# Side chains at the interface of a nanobody and a monooxygenase

Our target is the antibiotic biosynthesis monooxygenase from Halobacteriales.

Target sequence: MIVLNASIPIDPDSHETAVEAATELAERSREEDGVIDYRVALDIEDDATLRVFEQYEDDAAVQSHMGSDHFEAFQGRIPEFVAGDVELHRFDVSEKSRMM

Starting nanobody, numbered sequentially along the chain: EVQLVESGGGLVQAGGSLRLFCAASGFTFSSYWMAWLRQAPGKRREWVAMISPSGYTLYADSVKDRFTISRDNAKNTVSLQMNSLKPEDTAIYFCAAAKLAFRILFLGADHWGQGTQVTVSS

Backbone model:
């Protein structure tokens, strides 16, 4: 299982555009085979930062997502709203256990 | 070994046209965003145009409607048609490749070419 975490600083003047684009991305990504979950959120402590939480069954699912039309479209919209460096971290996970 | 090799640079009069080419090898070209960036003497490097694996294009405002990026995934080439050239377009032009377009937007890339000089005389 693979987890990706992203942070995207957004221009406050383009906040609605960013939320719309990220919403479309999350909805389309959850329809992909091998995507366990895909969520976007605003950071409570900095509402000019998008947080993206992604869970994949395997690397093949990550590669399929990276080549998808909806991810390509999202990347093409980044210049409309991004205000700084995007961070993306990968976690290779051996086990996911529900605690509650 | 990854290689990006630019060609087509040169001297041209203002209002003229040039076409740049970039030949790629050593990676899965069809899965990468391809881009042109440029650096004028004494200035920061800037991105000029980029093209997605499927052919979606982005342009810097300074070149929009004058430049056209295109790719041929069968030949592993990307090109930049530059029309209505101005003296301010004078720069070294670099071919670049990235898996993620945001790297190019922040003036980075996974792979770089050596650059080709474009000089626009008034």
């Amino acid at each position: 299982m693979i987890v990706l975490n992203a942070s995207i600083p957004i221009d406050p003047d383009s906040h609605e555009t960013a939320v719309e684009a990220a919403t479309e991305l999350a909805e389309r990504s959850r329809e992909e085979d091998g995507v366990i979950d895909y969520r976007v959120a605003l950071d409570i402590e900095d509402d000019a930062t998008l947080r993206v939480f992604e869970q994949y069954e395997d690397d093949a699912a990550v590669q399929s997502h990276m080549g998808s039309d909806h991810f390509e479209a999202f990347q093409g919209r980044i210049p409309e709203f991004v205000a700084g460096d995007v961070e993306l971290h990968r976690f290779d996970v051996s086990e996911k256990s529900r605690m509650m | 070994e990854v290689q990006l090799v630019e060609s087509g640079g040169g001297l041209v009069q203002a209002g003229g046209s040039l076409r740049l080419f970039c030949a790629a090898s050593g990676f899965t070209f069809s899965s990468y965003w391809m881009a042109w960036l440029r650096q004028a003497p004494g200035k920061r490097r800037e991105w000029v145009a980029m093209i997605s694996p499927s052919g979606y294009t982005l342009y810097a405002d300074s070149v929009k409607d004058r430049f056209t990026i295109s790719r041929d995934n069968a030949k592993n080439t990307v090109s930049l048609q530059m029309n209505s050239l101005k003296p301010e377009d004078t720069a070294i032009y670099f071919c670049a490749a990235a898996k993620l377009a945001f790297r190019i937007l922040f003036l980075g890339a996974d792979h770089w070419g050596q650059g080709t000089q474009v000089t626009v005389s008034s």

Every structure and outcome here is computed rather than measured, so take them as plausible but untested predictions.

## CDR1 and CDR2 against the target helix

We begin with W33->T + S54->N. In the starting nanobody, our parent sequence for now, W33 in CDR1 rests against target Q75, and S54 in CDR2 hydrogen-bonds to target E72. Predicted binding is greatly reduced. The variant cannot be placed reliably on the target, and we cannot say which replacement is responsible.

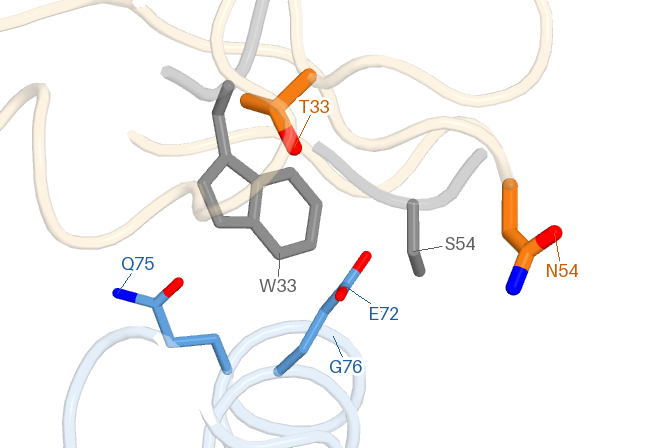
W33->T + S54->N near target E72, Q75 and G76, with old side chains in gray, new ones in orange and target residues in blue. Throughout, dashed lines are the polar contacts of just the one model drawn; the discussion ignores those that don't recur across predictions.

## CDR3 and its surroundings

Now take F106->N in CDR3, where the phenylalanine lies across target V82, G84 and D85. Predicted binding is much stronger, and this becomes the parent sequence. N106 stays against D85 and hydrogen-bonds to the backbone of target V86. Elsewhere, binder W33 gains contact with target E72, and binder F102 with target F71 and F74. An exposed loop backbone probably suits a small amide better than a bulky ring, which may also let the neighbors settle in.

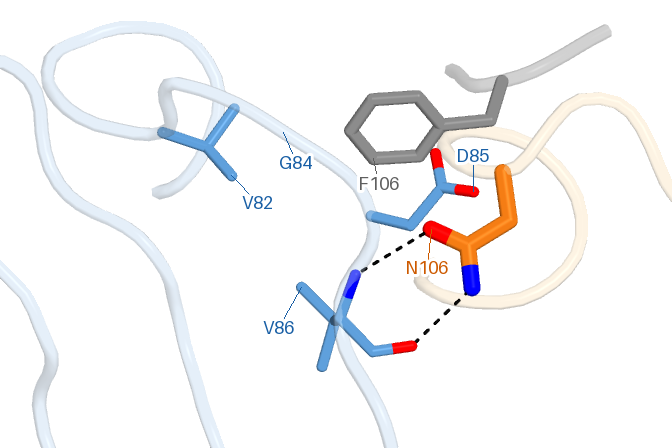
F106->N beside target V82, G84, D85 and V86.

Also in CDR3, L100->F replaces a leucine that touches target F71. The calculation disfavors it. The ring reaches target M66 as well, but binder F102 trades target F71 and F74 for L88, and binder W33 leaves target E72. Extra bulk may be displacing the neighbors, although these shifts need not be the cause.

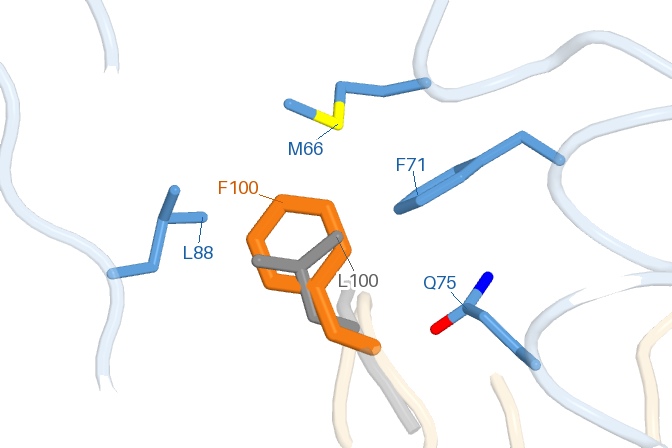
L100->F among target M66, F71, Q75 and L88.

With N106->H, we exchange the asparagine that meets target D85 and bonds to the V86 backbone. Predicted binding is weaker. Histidine keeps both interactions and even leans on V86, so the contacts do not explain the result.

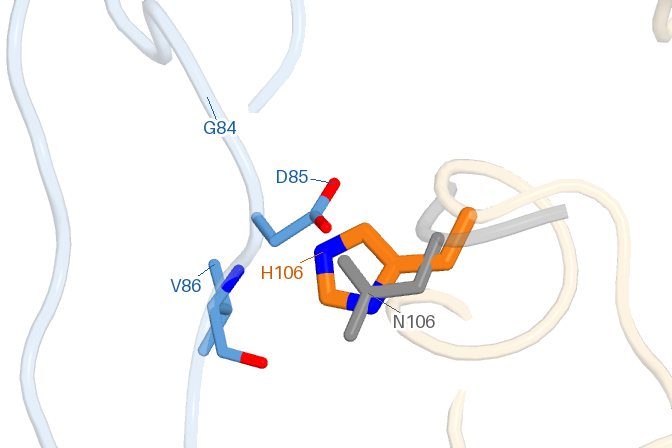
N106->H next to target G84, D85 and V86.

Over in CDR2, L58->I alters a side chain that covers target G76 and P79. Predicted binding is essentially unchanged, and the parent sequence keeps leucine. Isoleucine touches the same residues, suggesting that this patch accepts differently branched aliphatic groups.

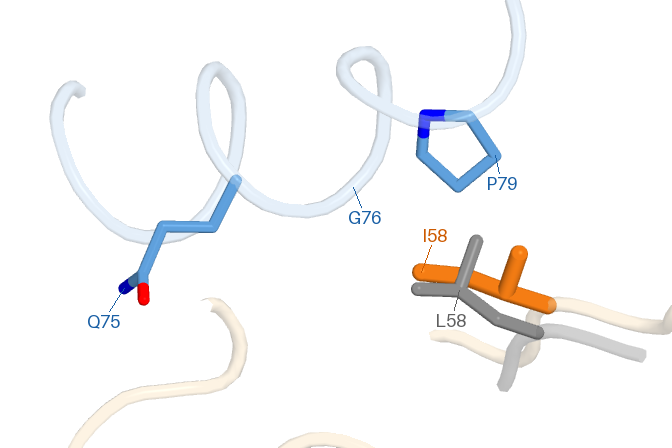
L58->I with target Q75, G76 and P79.

What about N106->D? The amide that sits by target D85 and bonds to the V86 backbone becomes a carboxylate of nearly the same shape. This is predicted to destabilize the complex. The hydrogen bond disappears, a negative charge now lies close to D85, and binder F102 loses target F74. Charge repulsion and the missing bond are the likely costs.

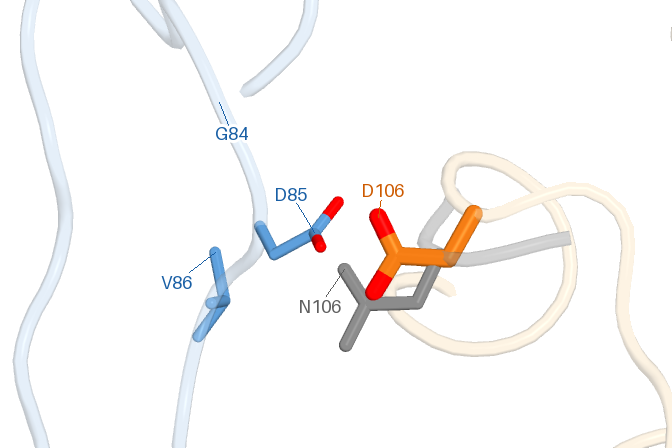
N106->D alongside target G84, D85 and V86.

The next step combines W33->T + L105->M. Binder W33 lies against target E72 and Q75, while L105 in CDR3 meets target I78 and P79. The pair is predicted to be very harmful, and no dependable bound arrangement emerges. Both steps containing W33->T have gone this way, which casts suspicion on losing the indole ring, but neither isolates it.

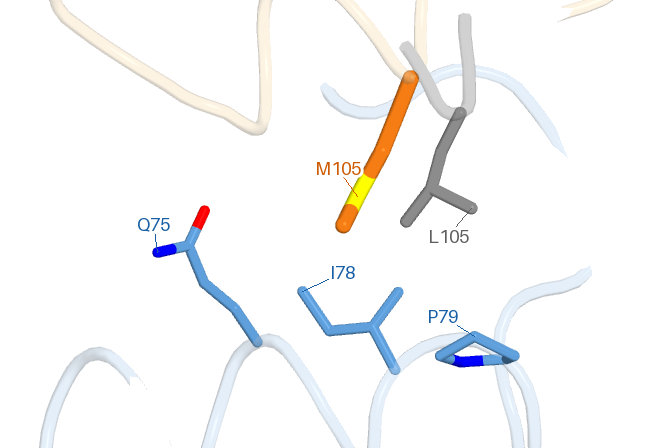
The L105->M replacement near target Q75, I78 and P79.

Consider A101->I, at an alanine that touches target Q75 and hydrogen-bonds to it through the binder's backbone. The replacement is predicted to be harmless but brings no gain, so alanine stays. Isoleucine keeps those interactions and reaches target P79, while binder W33 loses target E72 and binder F102 loses target F71 and F74. Gains and losses may cancel, and a backbone bond can survive a change of side chain.

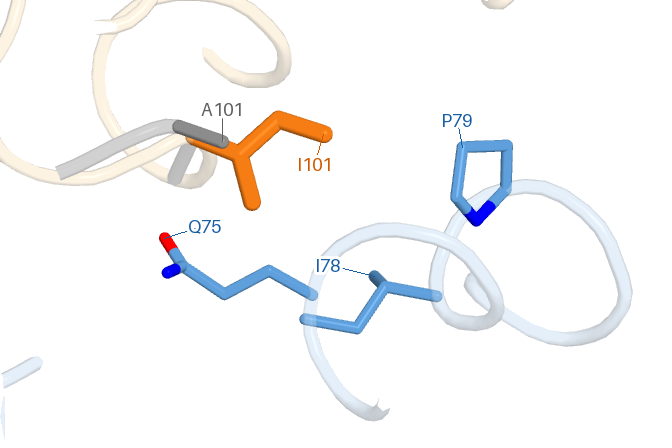
A101->I beside target Q75, I78 and P79.

## Around target E72 and the neighboring hydrophobic patch

In CDR2 we now have Y56->I + L58->V. The tyrosine rests on target G76, and the leucine on G76 and P79. Predicted binding is improved, and both replacements enter the parent sequence. I56 contacts target E72, V58 keeps the leucine's partners, and binder S54 adds a backbone hydrogen bond to E72. Smaller side chains may let the loop sit more snugly against the helix, though the credit belongs to the pair.

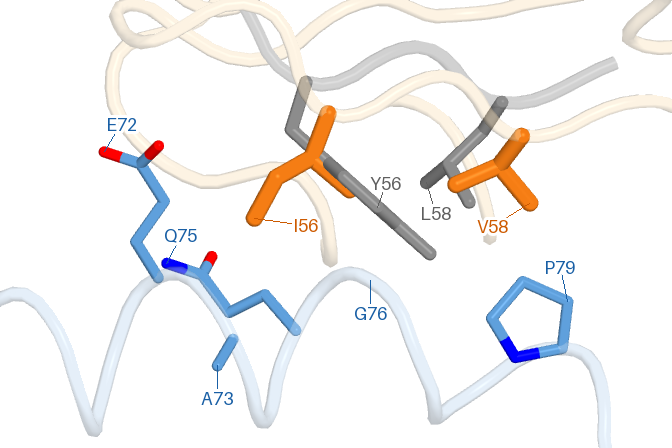
Y56->I + L58->V facing target E72, A73, Q75, G76 and P79.

In the same loop, P53->T replaces a proline that only grazes target E72. Predicted binding is reduced. Threonine bonds to E72 through both backbone and side chain, but binder S54 loses its backbone bond there. Proline's rigidity may hold the loop in a shape worth more than the new bonds.

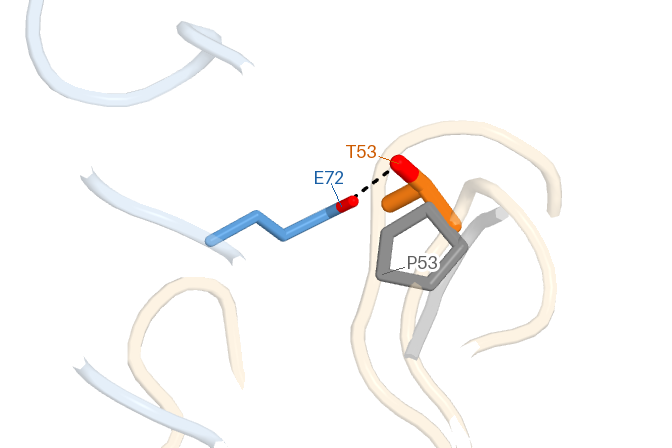
P53->T next to target E72.

W33->R + F102->V changes two aromatic residues together. Binder W33 contacts target E72 and Q75, and binder F102 nestles among target F71, F74, Q75, I78 and V86. The calculation strongly disfavors this step. Arginine hardly reaches E72 or Q75, valine retains only V86, and CDR2 loosens its contact with target E72 and G76. Lost aromatic surface is a likely reason, but we cannot divide the cost between the positions.

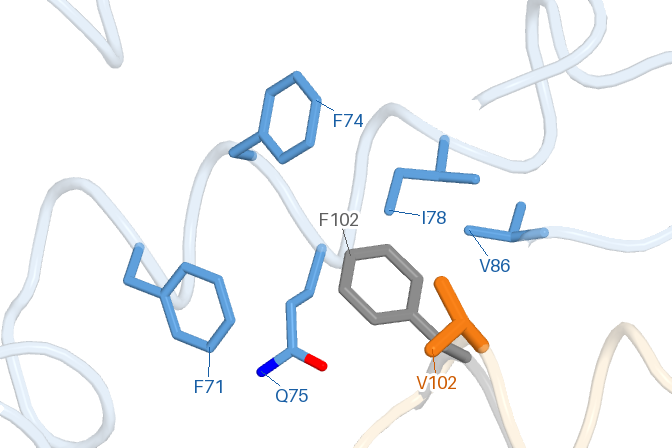
The F102->V replacement among target F71, F74, Q75, I78 and V86.

Next comes W33->Y + S52->R. The tryptophan lies on target E72 and Q75, and the serine is tucked against E72, hydrogen-bonding to it. Predicted binding is far weaker, with no trustworthy placement of the nanobody. You might expect arginine to pair with glutamate, but it may not fit where serine does. The smaller ring at binder position 33 could also contribute.

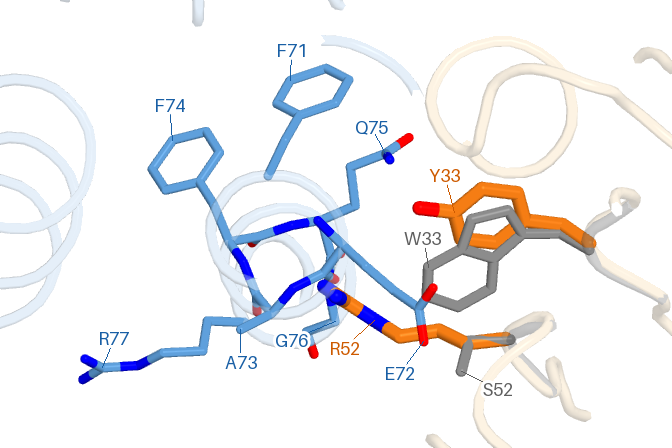
W33->Y + S52->R laid onto the parent's pose, with target F71, E72, A73, F74, Q75, G76 and R77.

S54->Y acts alone on a serine whose backbone and side chain both bond to target E72. It is predicted to destabilize the complex severely. There is no reliable structure to inspect, but a reasonable inference is that tyrosine's hydroxyl, at the far end of a large ring, cannot serve where serine's does.

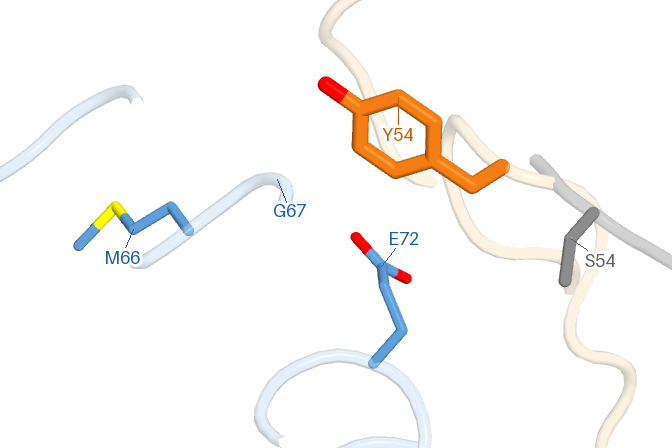
S54->Y near target M66, G67 and E72.

S52->H changes the other binder serine that bonds to target E72, and that also presses against it. Predicted binding is sharply reduced, and the bound arrangement becomes uncertain. Histidine can form hydrogen bonds, so the difficulty probably lies in its size or geometry.

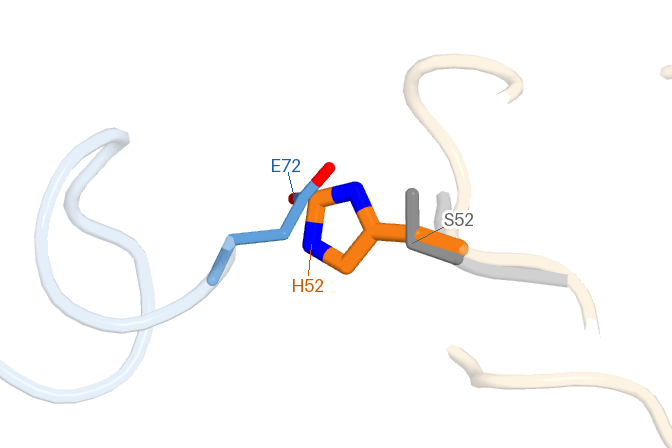
S52->H laid onto the parent's pose beside target E72.

Back in CDR3, F102->W enlarges the ring that sits among target F71, F74, Q75, I78 and V86. This is predicted to be harmful. Tryptophan keeps F71, I78 and V86 and reaches target L88 on a strand, but gives up F74 and Q75. The hollow seems to match phenylalanine's shape more closely.

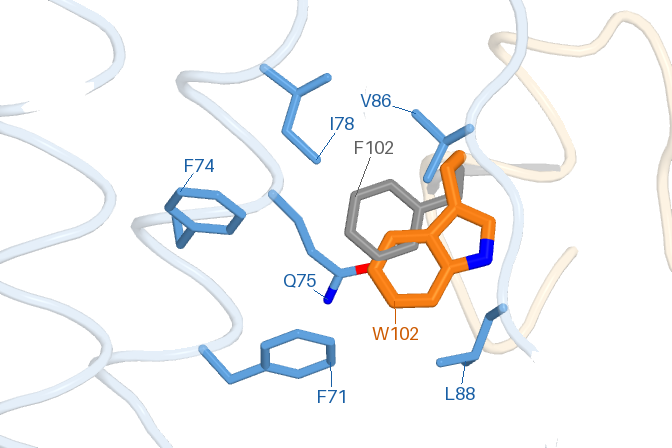
F102->W among target F71, F74, Q75, I78, V86 and L88.

With I56->L, we move the branch point of a side chain that rests on target E72. Predicted binding stays about the same, and the parent sequence retains isoleucine. Leucine only brushes target E72, A73 and G76, and binder S54 loses its backbone bond to E72. Apparently neither that bond nor close contact from binder position 56 is essential.

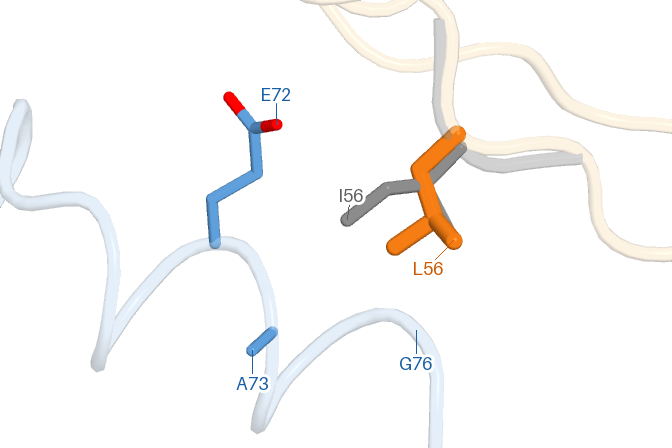
I56->L with target E72, A73 and G76.

M50->E + I56->K puts charges into CDR2, where the methionine touches target P79 and the isoleucine touches target E72. The combination is heavily disfavored by the calculation, which finds no convincing complex. Burying a carboxylate against proline could be costly, whatever lysine might gain near E72, but the two effects are not separated.

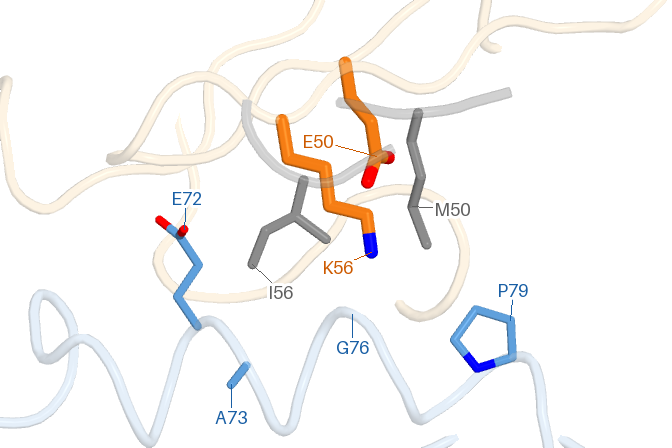
M50->E + I56->K facing target E72, A73, G76 and P79.

In W33->M + S52->Y, a flexible chain replaces the indole on target E72 and Q75, and a ring replaces the serine bonded to E72. Predicted binding is much weaker, and the nanobody's position is unresolved. This fits the idea that binder position 52 has little room, though losing tryptophan may matter too.

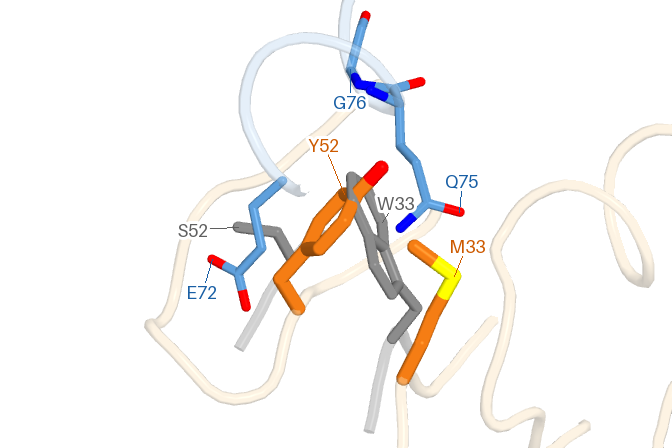
W33->M + S52->Y near target E72, Q75 and G76.

Now look at S54->H + N106->R. The serine bonds to target E72, while the asparagine touches target D85 and bonds to the V86 backbone. Together, the replacements are predicted to destabilize the complex greatly. Histidine preserves the bonds to E72 and lies against it, but arginine merely skims D85 and V86, and binder F102 loses target F71, F74 and Q75. The visible damage is in CDR3, although either larger residue could be shifting the nanobody.

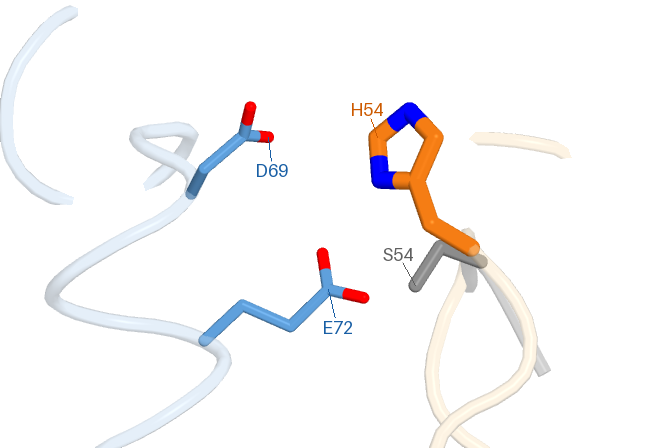
The S54->H replacement beside target D69 and E72.

## The interface as a whole

The best design in the series carries Y56->I + L58->V + F106->N. Its interface is modelled with confidence, and its predicted binding is much stronger than that of the starting nanobody.

Final sequence: EVQLVESGGGLVQAGGSLRLFCAASGFTFSSYWMAWLRQAPGKRREWVAMISPSGITVYADSVKDRFTISRDNAKNTVSLQMNSLKPEDTAIYFCAAAKLAFRILNLGADHWGQGTQVTVSS

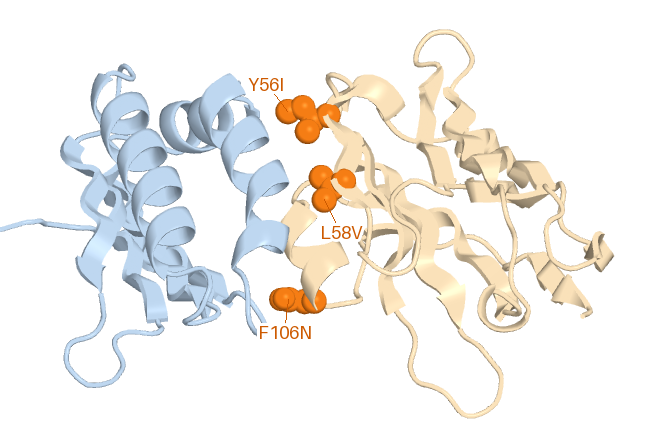
The final complex, with the target in pale blue, the binder in pale orange and side chains that differ from the start as orange spheres.

So what does this target want? Around its E72, the predictions favor small hydrogen-bonding side chains, serines at binder positions 52 and 54, with proline between them. They also favor keeping binder W33 over target E72 and Q75, and binder M50 beside framework W47 on target P79. That advice is less certain, because W33 and M50 change only in pairs of replacements, and W47 never changes.

On the target's hydrophobic patch, the calculation prefers phenylalanine at binder position 102 and leucine at 100 to the larger residues tried, with binder L105 covering target I78 and P79. At the target's D85 and V86 loop it favors a small neutral amide, binder N106, the source of the largest predicted gain. There is more freedom at binder positions 56, 58 and 101, where modest aliphatic side chains serve.

The predictions argue against bulk in place of the CDR2 serines, and against a ring or a charge at binder position 106. They also caution us about added contacts: a new hydrogen bond or a longer reach can come with weaker predicted binding, so judge each replacement by the fit of the whole interface.